# Tuning a minibinder against a Fic family protein

The target is a Fic family protein from Lactobacillaceae.

Target sequence: MNKIMMNKTQPKNRNEKEISGYRDVLKLIHEQYDYIPITVNSILEMHKQLFAYTGSTWGGNFKDSDNQIVTKYADGREEVRFNPPKAFITPELVKNLCDAYNQAIQKDEISPLLLSGAFIFDFVSIHPFRDGNGRMSRLLMLLTMYKAGFDVGKYISIERSIEDTKTEYYQALKESSASWNDNQNDYLPFLD

Starting binder: LKLSIDSLEFLFYLMFYDDDDDTNVTADIYYDDDGLTFHISADDEDDKAAVAFVNQLFKELVNQ

In silico complex, binder last:
């Protein structure tokens, strides 16, 4: 049996301002998901609300300089894992991602769970913000799932009903969404 | 198209660790009699719904 374990090396306490922003957006999604479209503007507004209590000047704005995804080790070493797309193209990439997602959902050919996963995978790979990309990815996962009719109480029933839909996910997504897949594959060099 | 363990770990890392927040999350990735398992646990109530959906997503992707 081969086991790989990933843990945070040390728990860190978020300050109350960041916790409050995150909880506000969670509440907004829980209460208002039907009124929040999957668009660039909604994503920027959610990010602004996420950082609303921090006084940041960059909340609600895509990154304005290139960033890197690094692994930070407990001993302080850092290793570059991935160089996301450059800042200047980021608004176009996020818009194209939203458009591709909305087209795929409208077709109703692939399960919403798998479409949400593909959306989030591309979102984190674009890494569109200076900070908060992880929190935004979690919020957007919830938003897309709630808009599709899922919630925590429905999680168990989704497992029972998805048994018939677990087949051929990659092949069906590739075949039914060729142009969408081409765009996402171009942005995700680490996908096999 | 099959996701590798590195791709699943990459997604998990970016969703839960690279954000400088205090989400206490663990992931168990192992291969046993039932096949490959990727299971995420979180202590923070704020993230339990997202963790539940990601665990279901990973089950779908792994059991292809």
């Amino acid at each position: 049996m081969n086991k790989i374990m990933m843990n945070k090396t040390q728990p860190k306490n978020r300050n109350e301002k960041e916790i409050s922003g995150y909880r506000d957006v969670l509440k907004l999604i829980h209460e208002q998901y039907d009124y929040i479209p999957i668009t660039v503007n909604s994503i920027l507004e959610m990010h602004k609300q996420l950082f609303a209590y921090t006084g940041s000047t960059w909340g609600g704005n895509f990154k304005d300089s290139d960033n890197q995804i690094v692994t930070k080790y407990a001993d302080g070493r850092e290793e570059v894992r991935f160089n996301p797309p450059k800042a200047f193209i980021t608004p176009e990439l996020v818009k194209n991602l939203c458009d591709a997602y909305n087209q795929a959902i409208q077709k109703d050919e692939i399960s919403p769970l798998l479409l949400s996963g593909a959306f989030i995978f591309d979102f984190v790979s674009i890494h569109p913000f200076r900070d908060g990309n992880g929190r935004m990815s979690r919020l957007l996962m919830l938003l897309t799932m709630y808009k599709a009719g899922f919630d925590v109480g429905k999680y168990i029933s989704i497992e029972r009903s998805i048994e018939d839909t677990k087949t051929e996910y990659y092949q069906a997504l590739k075949e039914s969404s060729a142009s969408w897949n081409d765009n996402q594959n171009d942005y995700l060099p680490f996908l096999d | 198209l099959k996701l590798s363990i590195d791709s699943l770990e990459f997604l998990f890392y970016l969703m839960f660790y690279d954000d400088d927040d205090d989400t206490n999350v663990t992931a168990d990735i192992y291969y046993d009699d039932d096949g490959l398992t990727f299971h995420i646990s979180a202590d923070d109530e704020d993230d339990k719904a997202a963790v539940a959906f990601v665990n279901q997503l990973f089950k779908e992707l792994v059991n292809q």

All structures here are computed rather than measured, so every effect on binding is a prediction.

## Step 1: D21Q, I29E, L57V

The binder takes D21Q, I29E and L57V, and its predicted grip loosens sharply. In the starting design, our first template, Asp21 forms a salt bridge with target Arg138, Ile29 pairs backbones with target Ile4, and Leu57 rests on target Leu113, Leu114 and Gly117. The variant cannot be placed reliably, so which contacts fail is unknown.

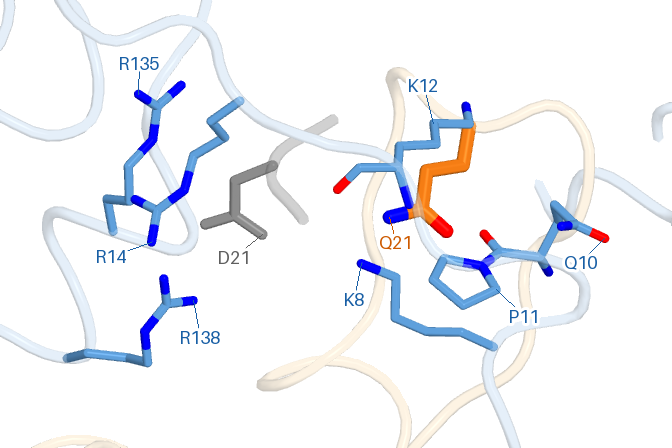
D21Q overlaid on the earlier pose near target Lys8, Arg14 and Arg138, with the old side chain gray, the new one orange and target residues blue. Here and below, any dashes link polar atoms that lie close in one sampled model; a bond that most other predictions lack is treated as absent in the text.

## Step 2: D21P, D47L, Q56E

In simulations, the D21P, D47L, Q56E variant is predicted to bind less favorably than the template. Binder positions 21 and 47 both lose salt bridges to target Arg138, a likely cost, and Leu47 cannot keep the hydrogen bond to target Tyr22. Binder Glu56 packs much as glutamine does.

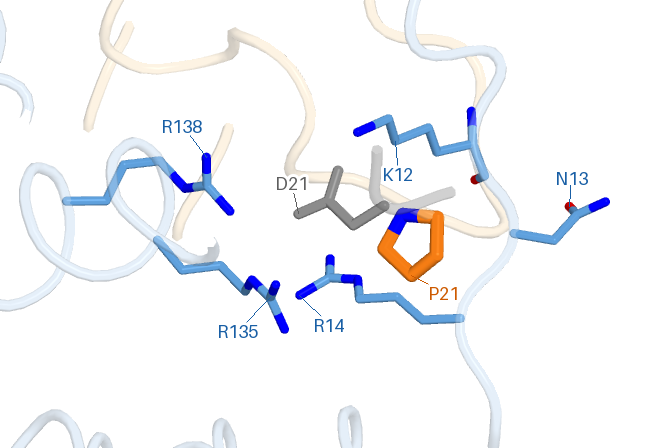
D21P beside target Arg14 and Arg138.

## Step 3: D18G, T23A, Y31K

With D18G, T23A and Y31K, the binder is predicted to bind more strongly, and it becomes the template. The two loop swaps give up hydrogen bonds to target His127 and Arg138, but the pose shifts, bringing binder Asp19 to target His127 and Asn133. Smaller side chains may let the loop settle. On strand 1, Lys31 meets target Asp182, whereas tyrosine only grazes the target's first residues.

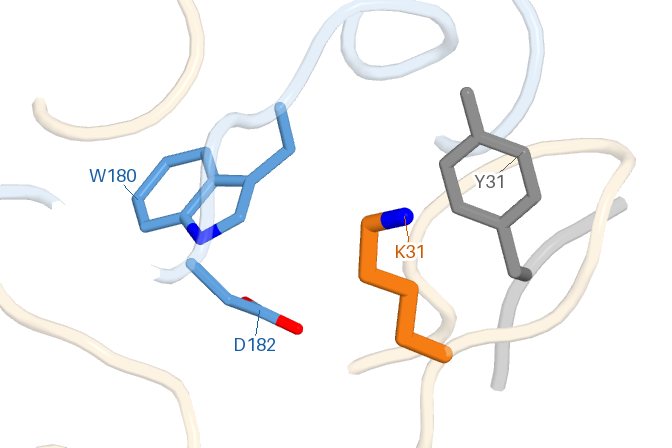
Y31K near target Trp180 and Asp182, with the old binder overlaid on the new pose.

## Step 4: L8I, F38Y

In silico, the L8I, F38Y variant's predicted affinity declines. Neither new side chain holds a lasting target contact, and the old ones contribute little directly. Binder Asp32 loses its salt bridge to target Lys174, so the effect may be indirect.

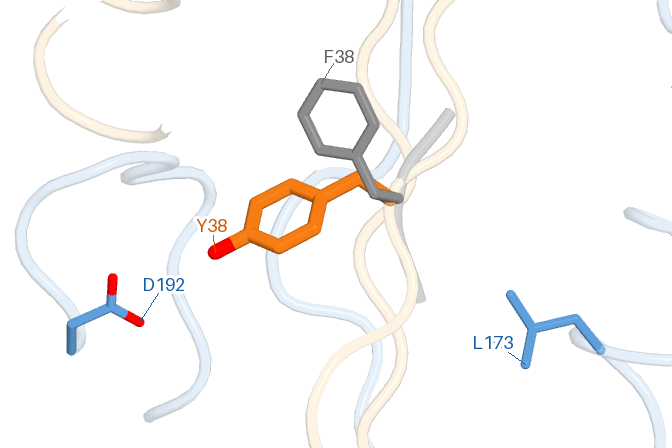
F38Y with target Leu173 and Asp192.

## Step 5: S7N, F10Q, I29F

The swaps are S7N, F10Q and I29F. The computed verdict is a gain, and all three join the template. On helix 1, Gln10 trades phenylalanine's packing against target Ile69 and Phe82 for a hydrogen bond to Arg81, a natural partner for an amide. Binder Asn7 stays on target Phe121, and Phe29 packs against target Ile4, which isoleucine only brushes. No single swap can claim the credit.

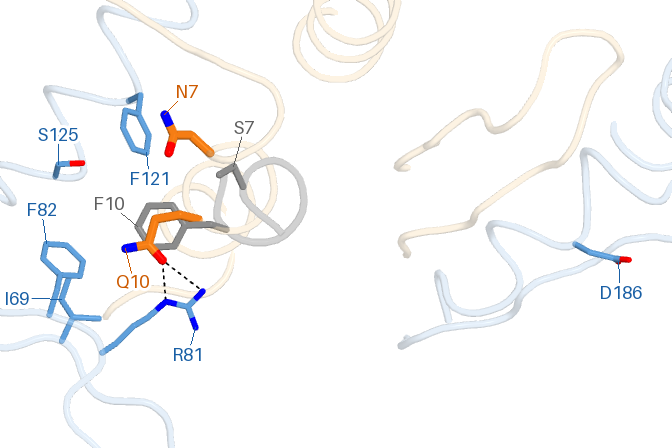
F10Q and S7N near target Arg81, Phe82 and Phe121.

## Step 6: D21P, D28E, F53W

With D21P, D28E and F53W included, the binder is expected to fall far short of the template. Binder position 28 loses its salt bridge to target Lys166. On helix 2, the bulkier Trp53 keeps target Met141 and Met145 but leaves Phe150, Val152 and Tyr155 for the patch around Gly117, perhaps a poorer fit. Binder position 21 makes only glancing contact either way.

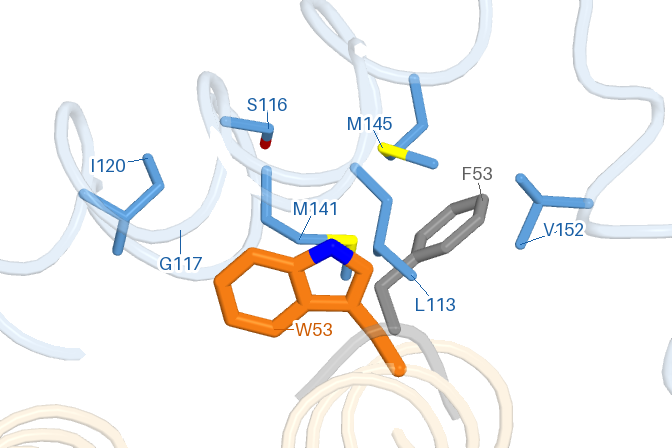
F53W among target Gly117, Met141, Met145 and Val152.

## Step 7: L14Y, L36A, D46E

The binder is altered by L14Y, L36A and D46E, and its modelled grip weakens greatly. Its Tyr14 keeps leucine's partners, target Ile69, Phe82 and Val124, though a hydroxyl may sit poorly on that greasy patch. Its Glu46 retains the salt bridge to target Arg23 but leaves Tyr22 and Leu26 as the pose moves. Binder position 36 hardly engages the target.

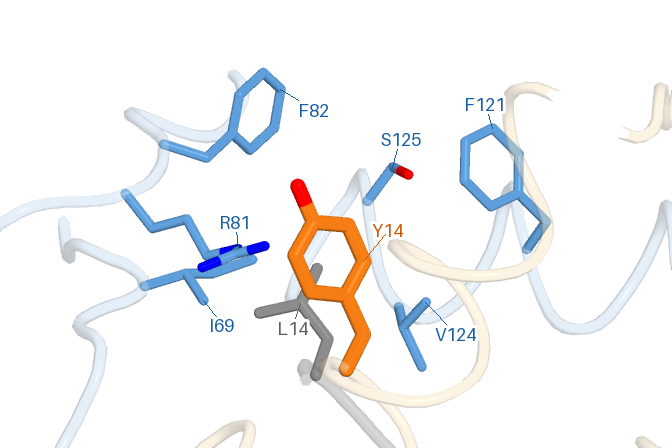
L14Y against target Ile69, Phe82 and Val124.

## Step 8: K2H, E9P, F53W

In the simulated complex, the K2H, E9P, F53W variant is predicted to bind less favorably. Binder Pro9 forfeits a salt bridge to target Arg81 and may strain helix 1. Binder Trp53 again abandons target Phe150, Val152 and Tyr155, this time hydrogen bonding to Ser116. Binder position 2 stays peripheral.

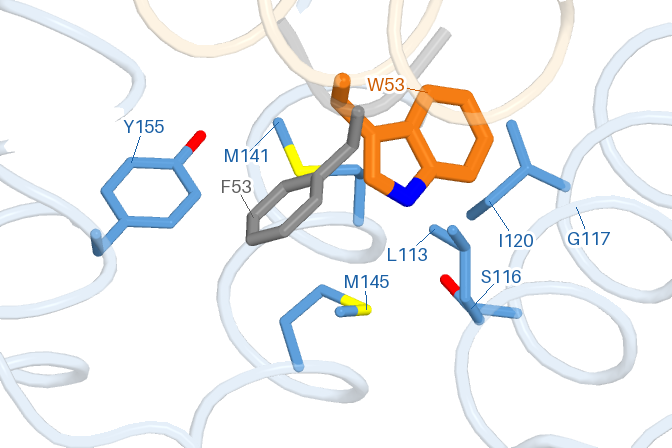
F53W with target Ser116, Met141 and Tyr155.

## Step 9: L3I, D46E

Carrying L3I and D46E, the binder is predicted to bind more strongly, and both swaps are kept. Its Ile3 covers the same target residues as leucine: Gly117, Ala118 and Phe121. Its Glu46, one carbon longer than aspartate, bridges to target Arg14 as well as Arg23 while staying on Tyr22 and Leu26. That reach plausibly helps, and it suggests that step 7's loss involves the accompanying swaps.

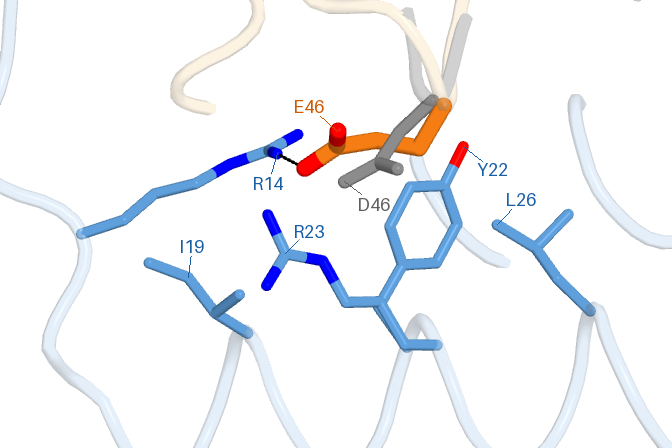
D46E among target Arg14, Tyr22, Arg23 and Leu26.

## Step 10: A49P, F53W

With A49P and F53W, computed affinity drops below the template's. Binder Pro49 loses target Leu142 and puts a poor helix former inside helix 2. Binder Trp53 relocates as before, and Val25 loses its backbone pairing with target Thr9.

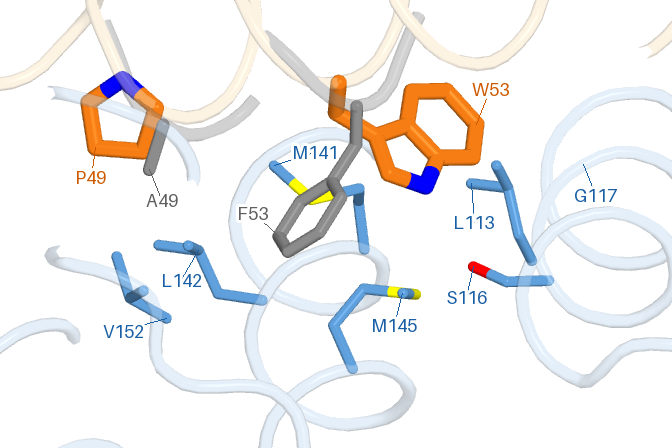
F53W and A49P near target Met141, Leu142 and Val152.

## Step 11: L14I, V25Y, E46Q

For L14I, V25Y and E46Q, the predicted verdict is a large loss. The binder's neutral Gln46 keeps its packing but loses the salt bridges to target Arg14 and Arg23. Its Tyr25 no longer pairs with target Thr9, and its Ile14 lets go of target Phe82. Any of these could contribute.

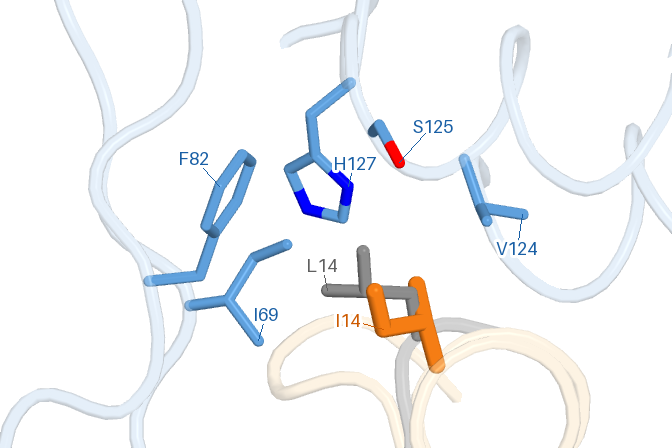
L14I with target Ile69, Phe82 and Val124.

## Step 12: A27L, Y30F, E45D

With A27L, Y30F and E45D in place, the binder is expected to trail the template badly. The pose shifts, and binder Leu27 lacks alanine's backbone hydrogen bond to target Asn7, possibly through crowding. The shorter Asp45 loses the salt bridge to target Arg160. Binder Phe30 still lies against target Lys3.

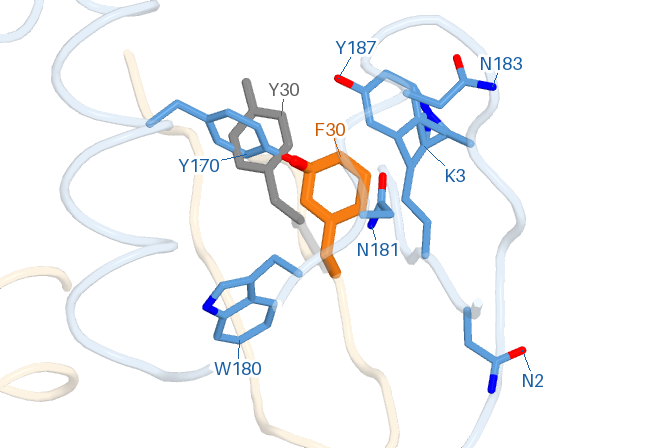
Y30F near target Asn2 and Lys3, with the old binder overlaid on the new pose.

## Step 13: Q10E, K31R, N55K

The binder receives Q10E, K31R and N55K, and its predicted hold loosens. Locally the swaps look attractive: Glu10 and Lys55 turn hydrogen bonds into salt bridges with target Arg81 and Glu159, respectively, and Arg31 pairs backbones with target Asn2. These contacts do not explain the result, though elsewhere binder Val25 loses its pairing with target Thr9.

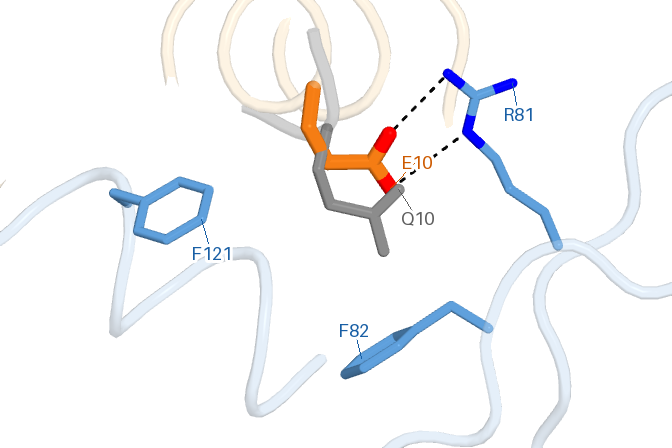
Q10E beside target Arg81, Phe82 and Phe121.

## Step 14: A23T, F29I, E46D

Simulated with the target, the A23T, F29I, E46D variant is expected to bind less favorably. Binder Asp46 no longer bridges to target Arg14, consistent with length mattering here. Binder Thr23 loses a backbone hydrogen bond to target Thr9, and Ile29 pairs with target Ile4 instead of Met5, suggesting that the strand slips.

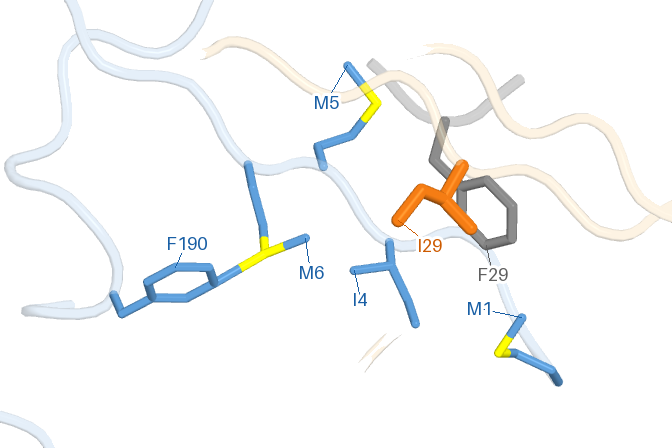
F29I alongside target Ile4, Met5 and Met6.

## Step 15: D28E, Y30E

With D28E and Y30E, the binder is predicted to bind more weakly. Its Glu30 gains a salt bridge to target Lys3, but Glu28 loses the one to target Lys166, as in step 6. Binder Ala27 now pairs with target Met6, another hint of a displaced strand.

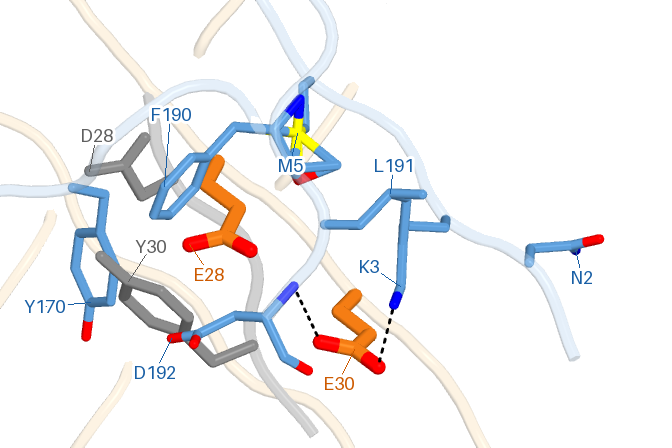
Y30E and D28E near target Lys3 and Met5, with the old binder overlaid on the new pose.

## Step 16: L1I, E9M

In silico, the L1I, E9M variant's computed affinity falls relative to the template. Binder Ile1 keeps target Ala118 but misses Ala100 and Tyr101, perhaps because it branches closer to the backbone. Binder Met9 finds no stable partner, whereas glutamate rests on target Phe190.

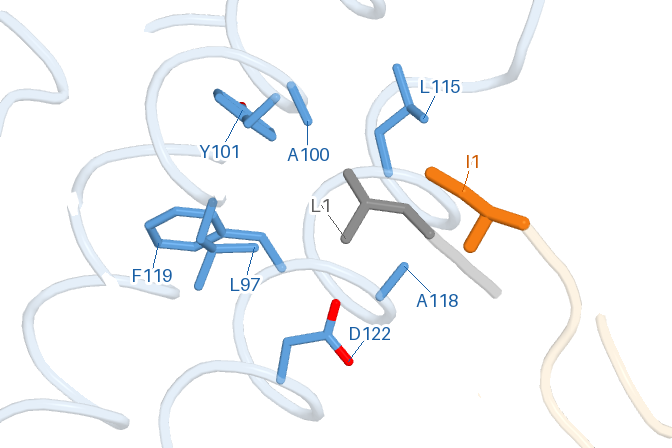
L1I near target Ala100, Tyr101 and Ala118.

## The resulting design

The best design comes from step 9 and carries L3I, S7N, F10Q, D18G, T23A, I29F, Y31K and D46E. It is predicted to bind far better than the start, with a confidently modelled interface.

Final binder: LKISIDNLEQLFYLMFYGDDDDANVTADFYKDDDGLTFHISADDEEDKAAVAFVNQLFKELVNQ

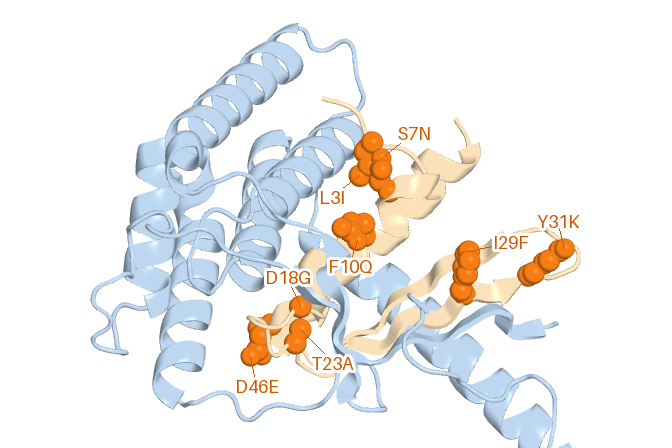
The final complex, with the target pale blue, the binder pale orange and side chains that differ from the start as orange spheres.

## What this target wants

The predictions favor a hydrophobic face across both binder helices: Leu11 and Met15 on target Ile120, Leu14 on target Ile69, Phe82 and Val124, Phe53 among target Met141, Phe150 and Tyr155, and Leu57 on target Leu113. Binder Leu1 and Ile3 extend it around target Ala118.

They also favor acids of suitable length facing the target's basic residues: Asp21 and Asp47 at Arg138, Asp28 at Lys166, Glu45 at Arg160, and Glu46 between Arg14 and Arg23. The best model has small residues at binder loop positions 18 and 23, a neutral Gln10 at target Arg81, and binder Val25, Ala27 and Phe29 pairing backbones with target Thr9, Asn7 and Met5.

Because swaps come in groups, individual warnings are tentative. Still, the predictions disfavor binders with tryptophan at 53, proline within a helix, glutamate at 28, neutral replacements for the acids at 21, 46 or 47, or bulkier residues at 25 and 27.